# Reading an interface one mutation at a time: a minibinder against a DUF3632 protein

Let's begin with the starting design, a 65-residue minibinder modelled against a DUF3632 domain-containing protein from Actinoplanes.

The target sequence, which may be one domain of that protein: MIELARYLRDEVPLADTVAAFAGDEDRLWPAWQAVVAAAVAGGDTDRDRLVALLVALGESGRAWFGAVLRESWDVYCPPEGSAADWARLNDFAARLTAAGIDFLTYAVWTLRDALESTGTVPPDLRPAVAPWFEHCGRMLHDACAAGEQRPYTAVGAFAAREGVPGPGFSVARWDFWQRRRA

The starting binder: MSFEIFRRYYERAEVLFDMVEKHGISREALEEKAKEFLEEMGISEEDREELFKMFRRRMRYYFPR

Structure prediction before any mutation:
């Protein structure tokens, strides 16, 4: 992971960093873990630069990145992770989604846990909500307006009791999210 | 744990979680299938326990609260 820190400090150009990520999956697996760790530890600029890197690598250059991100959802989610780390991980995934690397289902999981599972929004889960609306608000709204269906998007128990239909996106679910996050 | 072990795990786990969506497998049935495939992998007890813990954490998103 020699080039990642230097890339984030703008000491190595994007193209050279992309070239340094050439390699087999065995070398890239710890590299993806380092990318996620950097996204969680860093600021907005760091996450933007990491998104630019993943976009530049292309789908073929991101082999197994999705699996590493998926496992990170379990590692960083409270109570195992801090609310702040969780918010920054969600911010990173939202930026990736806005850039065309689609993790929108992860938005549903975060919003479900924070807004749909219990009557009181858990304070340690709330900070992860805002990044999805900041970066993907139009995308989420449009999916809801269209009634888009996706696997694994069942509604949480509290939202179900309040009459929100599931699974998938819906106008009712969008309206529910707006009421709960305010 | 090596990437080879993680890859074998992840590919099988993806198939099992896809069955939940497509066939409505219960939480209990899914957990039993996971125990079976992890035993079949022929890996250390330490790796099997770690992977089972990972699998159970992932299950939360398929059986929401």
């Amino acid at each position: 992971m020699i080039e990642l820190a230097r890339y984030l400090r703008d000491e190595v150009p994007l193209a050279d960093t992309v070239a340094a990520f050439a390699g087999d999956e065995d070398r890239l697996w710890p590299a993806w873990q380092a990318v996620v760790a950097a996204a969680v530890a860093g600021g907005d600029t760091d996450r933007d630069r990491l998104v630019a890197l993943l976009v530049a690598l292309g789908e073929s250059g991101r082999a197994w990145f999705g699996a590493v991100l998926r496992e990170s959802w379990d590692v960083y989610c409270p109570p195992e992770g801090s609310a702040a780390d969780w918010a920054r991980l969600n911010d990173f995934a939202a930026r990736l989604t806005a850039a065309g690397i689609d993790f929108l289902t992860y938005a549903v999981w975060t919003l479900r846990d924070a807004l749909e599972s219990t009557g009181t929004v858990p304070p340690d889960l709330r900070p992860a909500v805002a990044p999805w609306f900041e970066h993907c608000g139009r995308m989420l709204h449009d999916a809801c307006a269209a009634g888009e269906q996706r696997p694994y998007t069942a509604v949480g128990a509290f939202a179900a009791r309040e009459g929100v239909p599931g699974p998938g996106f819906s106008v009712a679910r969008w309206d529910f999210w707006q009421r709960r996050r305010a | 744990m090596s990437f080879e072990i993680f890859r074998r795990y992840y590919e099988r786990a993806e198939v099992l979680f896809d069955m939940v969506e497509k066939h409505g497998i219960s939480r209990e049935a899914l957990e039993e299938k996971a125990k079976e495939f992890l035993e079949e992998m022929g890996i250390s007890e330490e790796d099997r326990e770690e992977l089972f813990k990972m699998f159970r954490r992932r299950m939360r998103y398929y059986f929401p609260r």

Every structure and outcome here was computed, with a prediction of the interface, rather than an assay, deciding how each candidate fared.

The binder sat on the target through its first and third helices. On helix 1, Phe3, Phe6, Arg7 and Tyr10 gathered around the target's Trp64, with the phenylalanines also reaching its Trp29. Farther along, the binder's Glu21 lay against a target loop at Pro151 and Tyr152. Helix 3 ran past the target's Arg70, Glu71 and Asp74 toward Trp109 and Arg112, and the binder's last residue, Arg65, made a backbone hydrogen bond with the target's Ala157.

Each candidate was built on, and compared with, the best design so far, which I'll call the baseline. Mutations always refer to the binder.

## 1. R58Q and R60H

We start on helix 3. Arg58 rested against the target's Arg70, positive charge beside positive charge, while Arg60 only grazed the target's Cys77 and Pro78. With R58Q and R60H together, the candidate underperformed in silico.

His60 hydrogen-bonded to the target's Asp113 and Pro64 picked up its Ala154, but Gln58 hardly reached the target. Phe6 also lost the target's Trp64, and Arg65 lost its backbone bond. Those losses may have outweighed the gains, though neither mutation can be singled out.

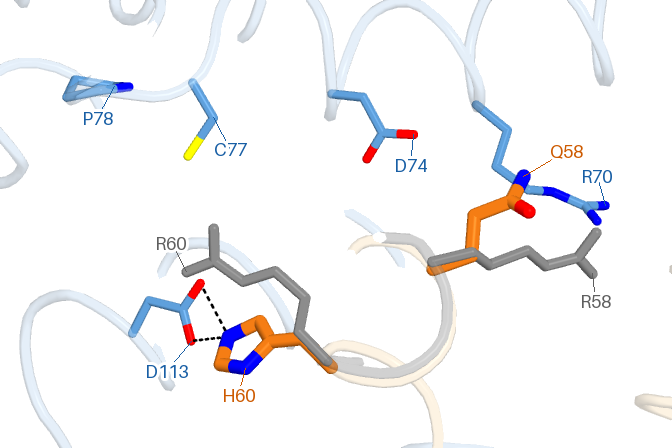
R58Q and R60H near the target's Arg70, Asp74 and Asp113, with old side chains in gray, new ones in orange and target residues in blue. In every panel, a dashed line is a polar contact in that particular model; the text counts only contacts that most of the models share.

## 2. F6Y and Y62F

This candidate added a hydroxyl to one ring and removed it from another. Phe6, on helix 1, was nestled among the target's Trp29, Trp64, Ala67 and Glu71, and Tyr62, on helix 3, leaned on the target's Tyr152. The pair was predicted to be severely damaging.

No reliable binding mode emerged. A hydroxyl at position 6 may have pointed somewhere unsuitable, or the one at 62 may have been needed.

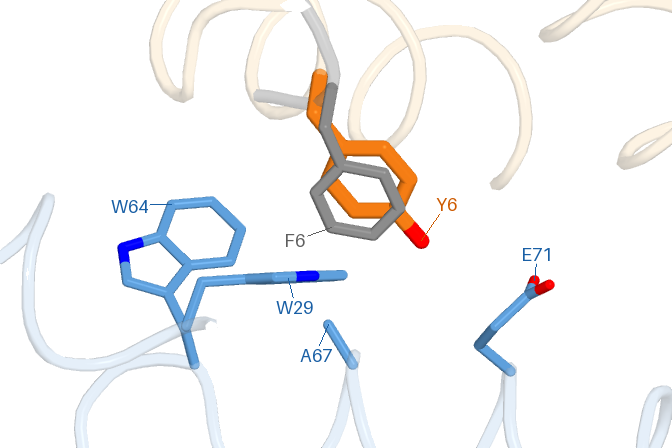
F6Y among the target's Trp29, Trp64, Ala67 and Glu71.

## 3. R57K and R60Y

Back on helix 3, Arg57 lay against the target's Asp74, and Arg60 brushed its Cys77 and Pro78. Making them lysine and tyrosine was computed to be highly unfavorable.

The binder could not be placed with confidence. Lysine kept the charge, so perhaps arginine's reach and broad tip mattered at 57, or perhaps a ring fitted poorly at 60.

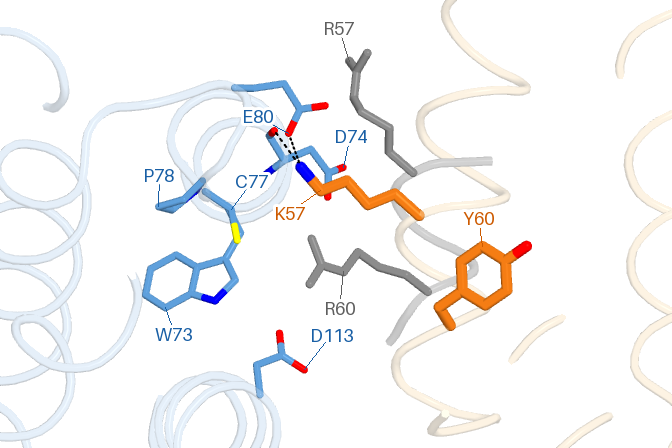
R57K and R60Y near the target's Asp74, Cys77, Pro78 and Glu80.

## 4. M54H

Met54, also on helix 3, packed against the target's Glu71. What would a histidine do there? It underperformed the baseline in silico.

His54 still touched Glu71, and the losses appeared on helix 1: Phe3 let go of the target's Glu25, and Phe6 of its Trp64 and Ala67. Replacing a flexible chain with a rigid ring may have shifted how both helices were seated.

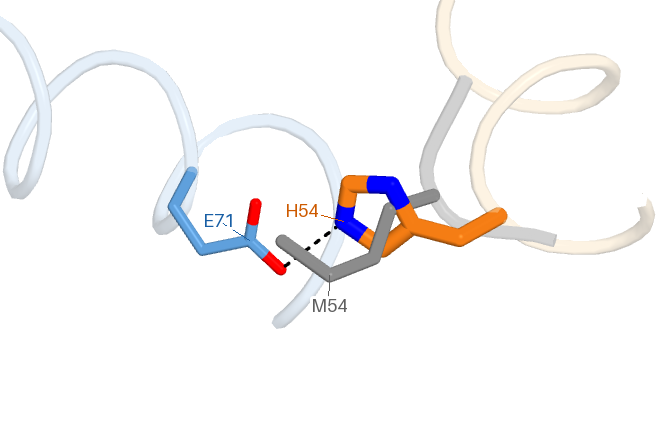
M54H beside the target's Glu71.

## 5. R7Q

On helix 1, Arg7 lay against the target's Trp64. R7Q, which substituted a shorter, neutral side chain, was predicted to be very damaging.

The modelled placement became uncertain. A long, positive side chain suits a tryptophan ring, particularly with the target's acidic Glu25 nearby, so glutamine probably lacked the charge, the reach or both.

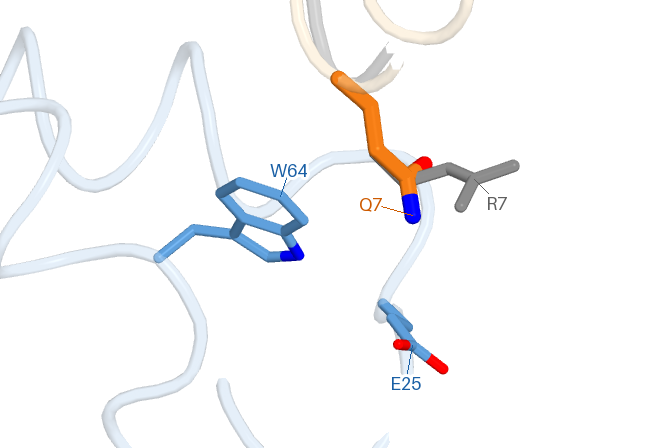
R7Q near the target's Glu25 and Trp64.

## 6. Y61E

Near the end of helix 3, Tyr61 packed against the target's Trp73 and Trp109, while its backbone hydrogen-bonded to Arg112. A glutamate here underperformed in silico by a wide margin.

There was no dependable complex to inspect. My inference is that a negative charge was unwelcome beside the tryptophans and close to the target's Asp74 and Asp113.

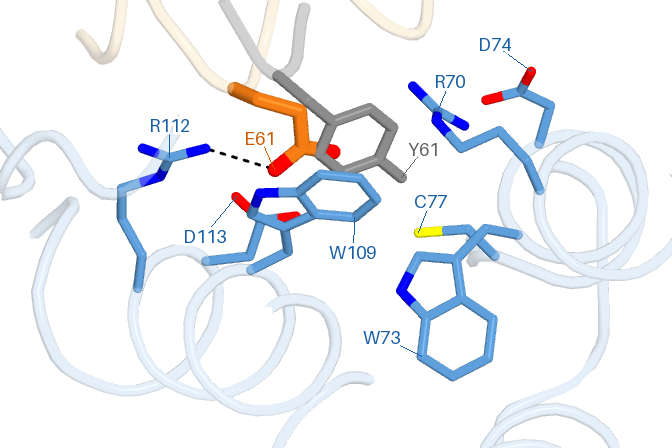
Y61E among the target's Trp73, Asp74, Trp109, Arg112 and Asp113.

## 7. F3Q and R57M

Here each of the two helices took a mutation. Phe3 covered the target's Glu25, Asp26, Trp29 and Trp64, and Arg57 met its Asp74. The combination was computed to be strongly unfavorable.

The prediction failed to settle on a convincing arrangement. Losing the ring beside the tryptophans could explain that, as could losing the positive charge beside the aspartate.

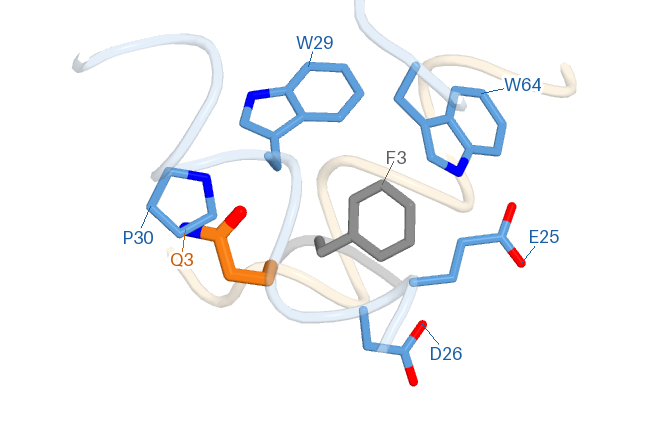
F3Q near the target's Glu25, Asp26, Trp29 and Trp64.

## 8. F6G and Y10L

Phe6 and Tyr10 sat a turn apart on helix 1, both touching the target's Trp64 and Ala67, with Phe6 extending to Trp29 and Glu71. Exchanging them for glycine and leucine was predicted to be deeply damaging.

No trustworthy pose remained. Removing both rings likely hollowed out the packing around Trp64, and glycine may also have loosened the helix.

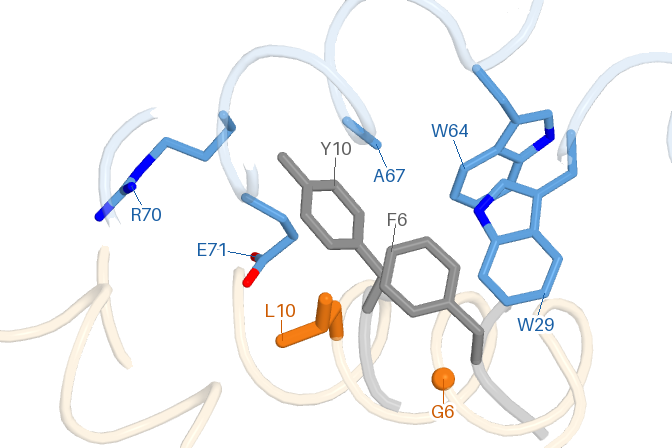
F6G and Y10L, laid onto the baseline's pose, near the target's Trp29, Trp64, Ala67 and Glu71.

## 9. M1Q

Now to the binder's very first residue. Met1, in the loop before helix 1, made only glancing contact with the target's Trp29. The M1Q candidate drastically underperformed in silico.

Its position on the target was left in doubt, and the contacts don't explain so large an effect.

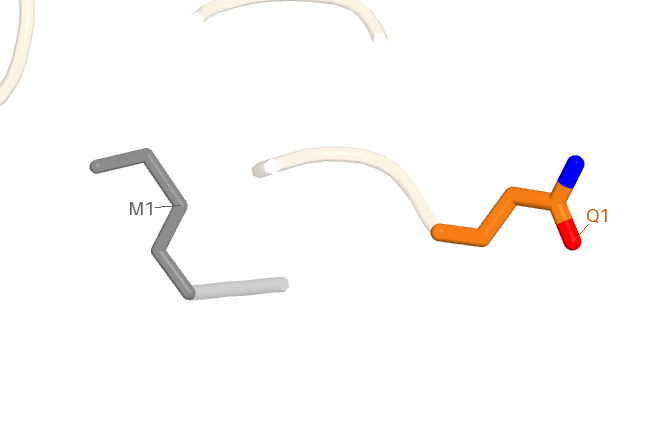
M1Q, laid onto the baseline's pose, with no target residue close enough to be drawn.

## 10. F17L and E21K

At the far end of helix 1, Phe17 skimmed the target's Tyr152, and Glu21 packed against Pro151 and Tyr152. Together, F17L and E21K were computed to be unfavorable.

Locally, things looked reasonable: Lys21 kept the same partners, and the backbone of Leu17 hydrogen-bonded to Tyr152. But Phe6 came away from the target's Trp64 and Ala67, suggesting that a change at one end of the helix had disturbed the other.

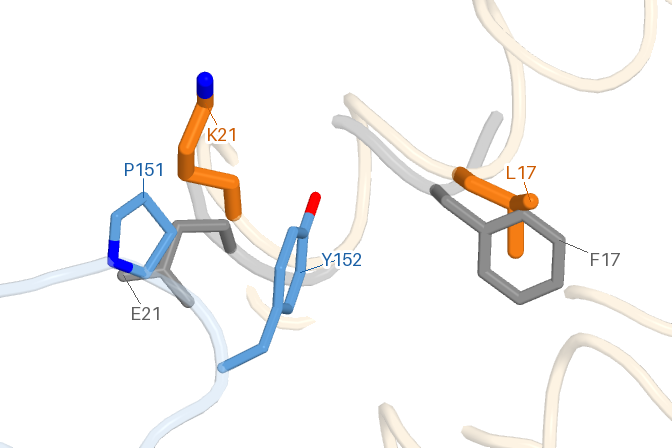
F17L and E21K beside the target's Pro151 and Tyr152.

## 11. R58N

Recall that Arg58 pressed against the target's like-charged Arg70. This candidate changed it alone, to asparagine, and the result was predicted to be badly damaging.

The binder no longer docked with any certainty. Removing the charge clash was evidently not enough. Asparagine's short, polar side chain may have suited the spot poorly, but the contacts leave the cause open.

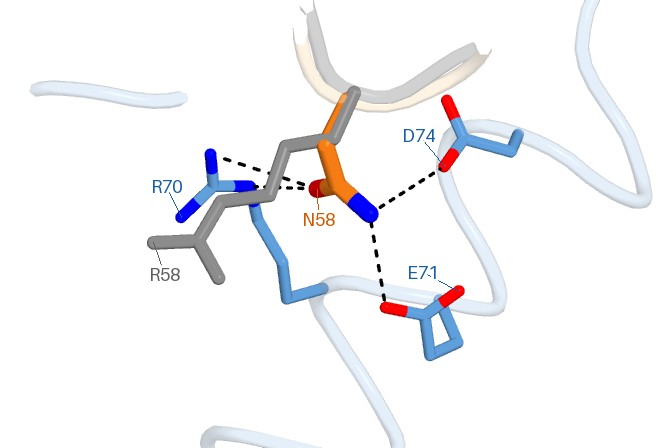
R58N near the target's Arg70, Glu71 and Asp74.

## 12. E21A

Next, Glu21, which lay against the target's Pro151 and Tyr152, was trimmed to alanine. Relative to the baseline, this was computed to be unfavorable.

Ala21 kept Tyr152 but fell short of Pro151. Pro64 gained the target's Ala154, while Phe6 again lost its Trp64. Since lysine had the length and its candidate also slipped, glutamate's particular chemistry may have helped position helix 1.

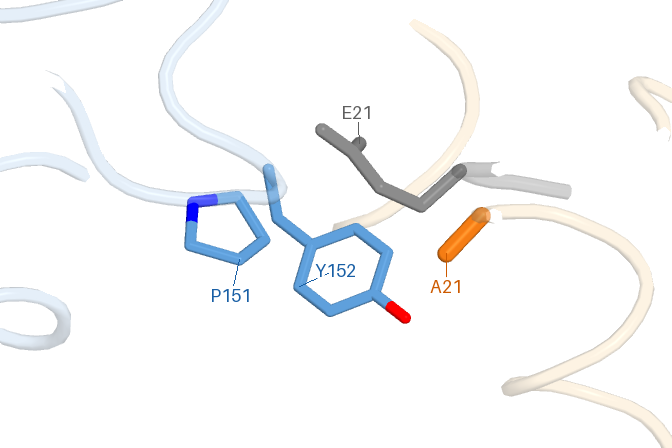
E21A beside the target's Pro151 and Tyr152.

## 13. P64V

In the binder's tail, Pro64 rested on the target's Arg112. Valine in its place was predicted to be tolerated, performing about the same, and the baseline stayed as it was.

Val64 kept Arg112 and added the target's Gly156. Either small nonpolar side chain seemed adequate at this edge.

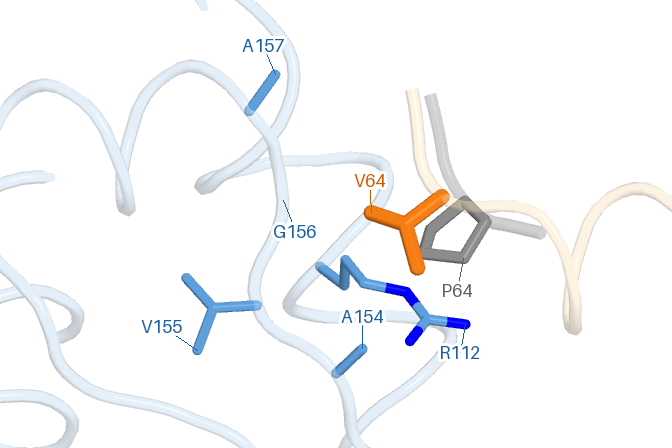
P64V near the target's Arg112 and its loop from Ala154 to Gly156.

## 14. R7K

We return to Arg7 and its contact with the target's Trp64, this time with lysine. The candidate outperformed the baseline in silico and replaced it.

Lys7 stayed on Trp64 and formed a salt bridge with the target's Glu25, and the binder's Glu11 now packed on Trp64 too. Taken with R7Q, this suggests that the position needed a positive charge, and that lysine placed it better than arginine.

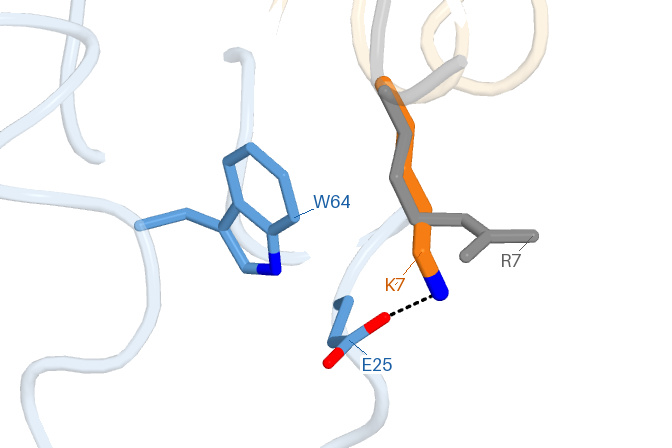
R7K near the target's Glu25 and Trp64.

## 15. R57E

In the baseline, now carrying R7K, Arg57 touched the target's Asp74 and Glu80. Reversing its charge was computed to be extremely unfavorable.

No credible pose was found, probably because glutamate was repelled by those acidic residues. Every candidate that replaced Arg57 fared far worse, although only this one tested the position alone.

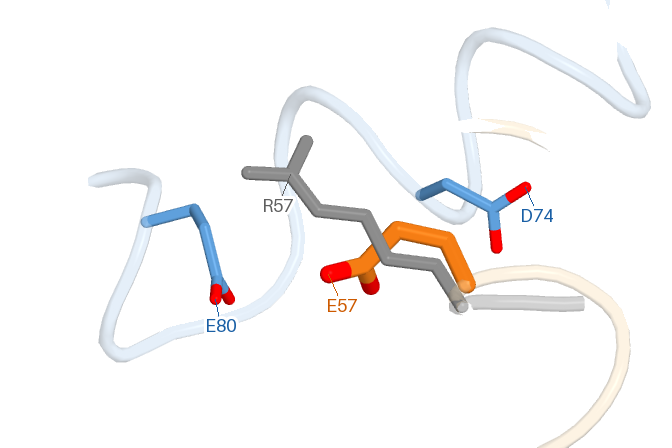
R57E, laid onto the baseline's pose, near the target's Asp74 and Glu80.

## 16. Y61Q

Tyr61 still lay against the target's Trp73 and Trp109, its backbone bonded to Arg112. Glutamine here was predicted to be advantageous, so Y61Q joined R7K in the baseline.

Gln61 gave up Trp73 but kept Trp109 and the backbone bond, and its side chain also hydrogen-bonded to Arg112. Elsewhere, Glu21 bonded to the backbone of the target's Tyr152, and the backbone of Arg58 to the target's Arg70. So the ring was dispensable. Glutamine is shaped much like glutamate, which points to charge as the likely trouble with Y61E.

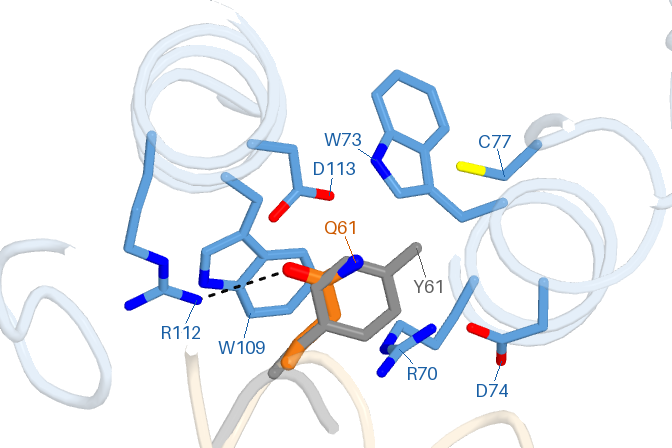
Y61Q among the target's Trp73, Trp109 and Arg112.

## 17. F6W and R58G

This candidate enlarged one side chain and removed another. Phe6 sat among the target's Trp29, Trp64, Ala67 and Glu71, while Arg58 was backbone-bonded to the target's Arg70, their positive charges still close. The pair outperformed the baseline in silico, and both mutations were carried forward.

Trp6 kept the same neighbors and added a hydrogen bond to Glu71, which Tyr10 now touched as well. Its ring NH may have been better aimed than a tyrosine hydroxyl. Gly58 retained the backbone bond without the repulsion, perhaps leaving room that glutamine and asparagine had not. Still, neither mutation was tested alone, so the credit cannot be divided.

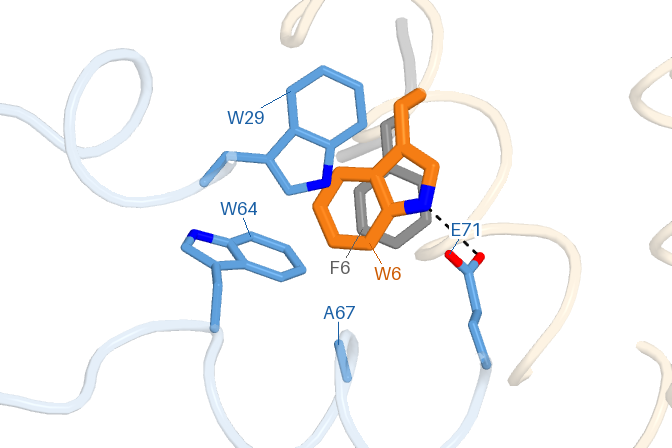
F6W among the target's Trp29, Trp64, Ala67 and Glu71.

## What this target wants

The best design carried F6W, R7K, R58G and Y61Q. It far outperformed the starting design in silico, with a confidently predicted interface.

Its sequence: MSFEIWKRYYERAEVLFDMVEKHGISREALEEKAKEFLEEMGISEEDREELFKMFRRGMRQYFPR

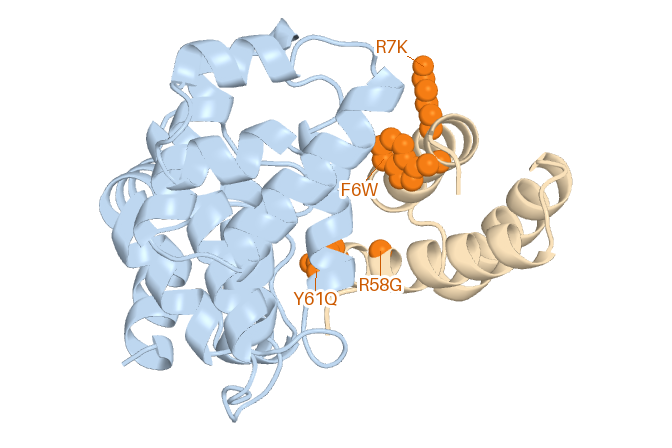
The whole final complex, with the target in pale blue, the binder in pale orange and side chains that differ from the start as orange spheres.

On helix 1, the predictions favor aromatic side chains at binder positions 3, 6 and 10, clustered around the target's Trp64, with tryptophan at 6 able to bond to Glu71. They favor lysine at 7, reaching the target's Glu25, and glutamate at 21, against its Pro151 and Tyr152.

On helix 3, they favor methionine at 54, arginine at 57 facing the target's Asp74 and Glu80, and neutral glutamine at 61 bonding to its Arg112. Glycine at 58 suited the target's Arg70, at least alongside Trp6. In the tail, position 64 accepted proline or valine.

The predictions argue against acidic side chains at 57 or 61, asparagine at 58, glutamine at 1 or 7, and stripping rings from the helix 1 cluster. And watch the whole interface: several candidates kept or gained a local contact, yet underperformed in silico as binder position 6 came away from the target's Trp64.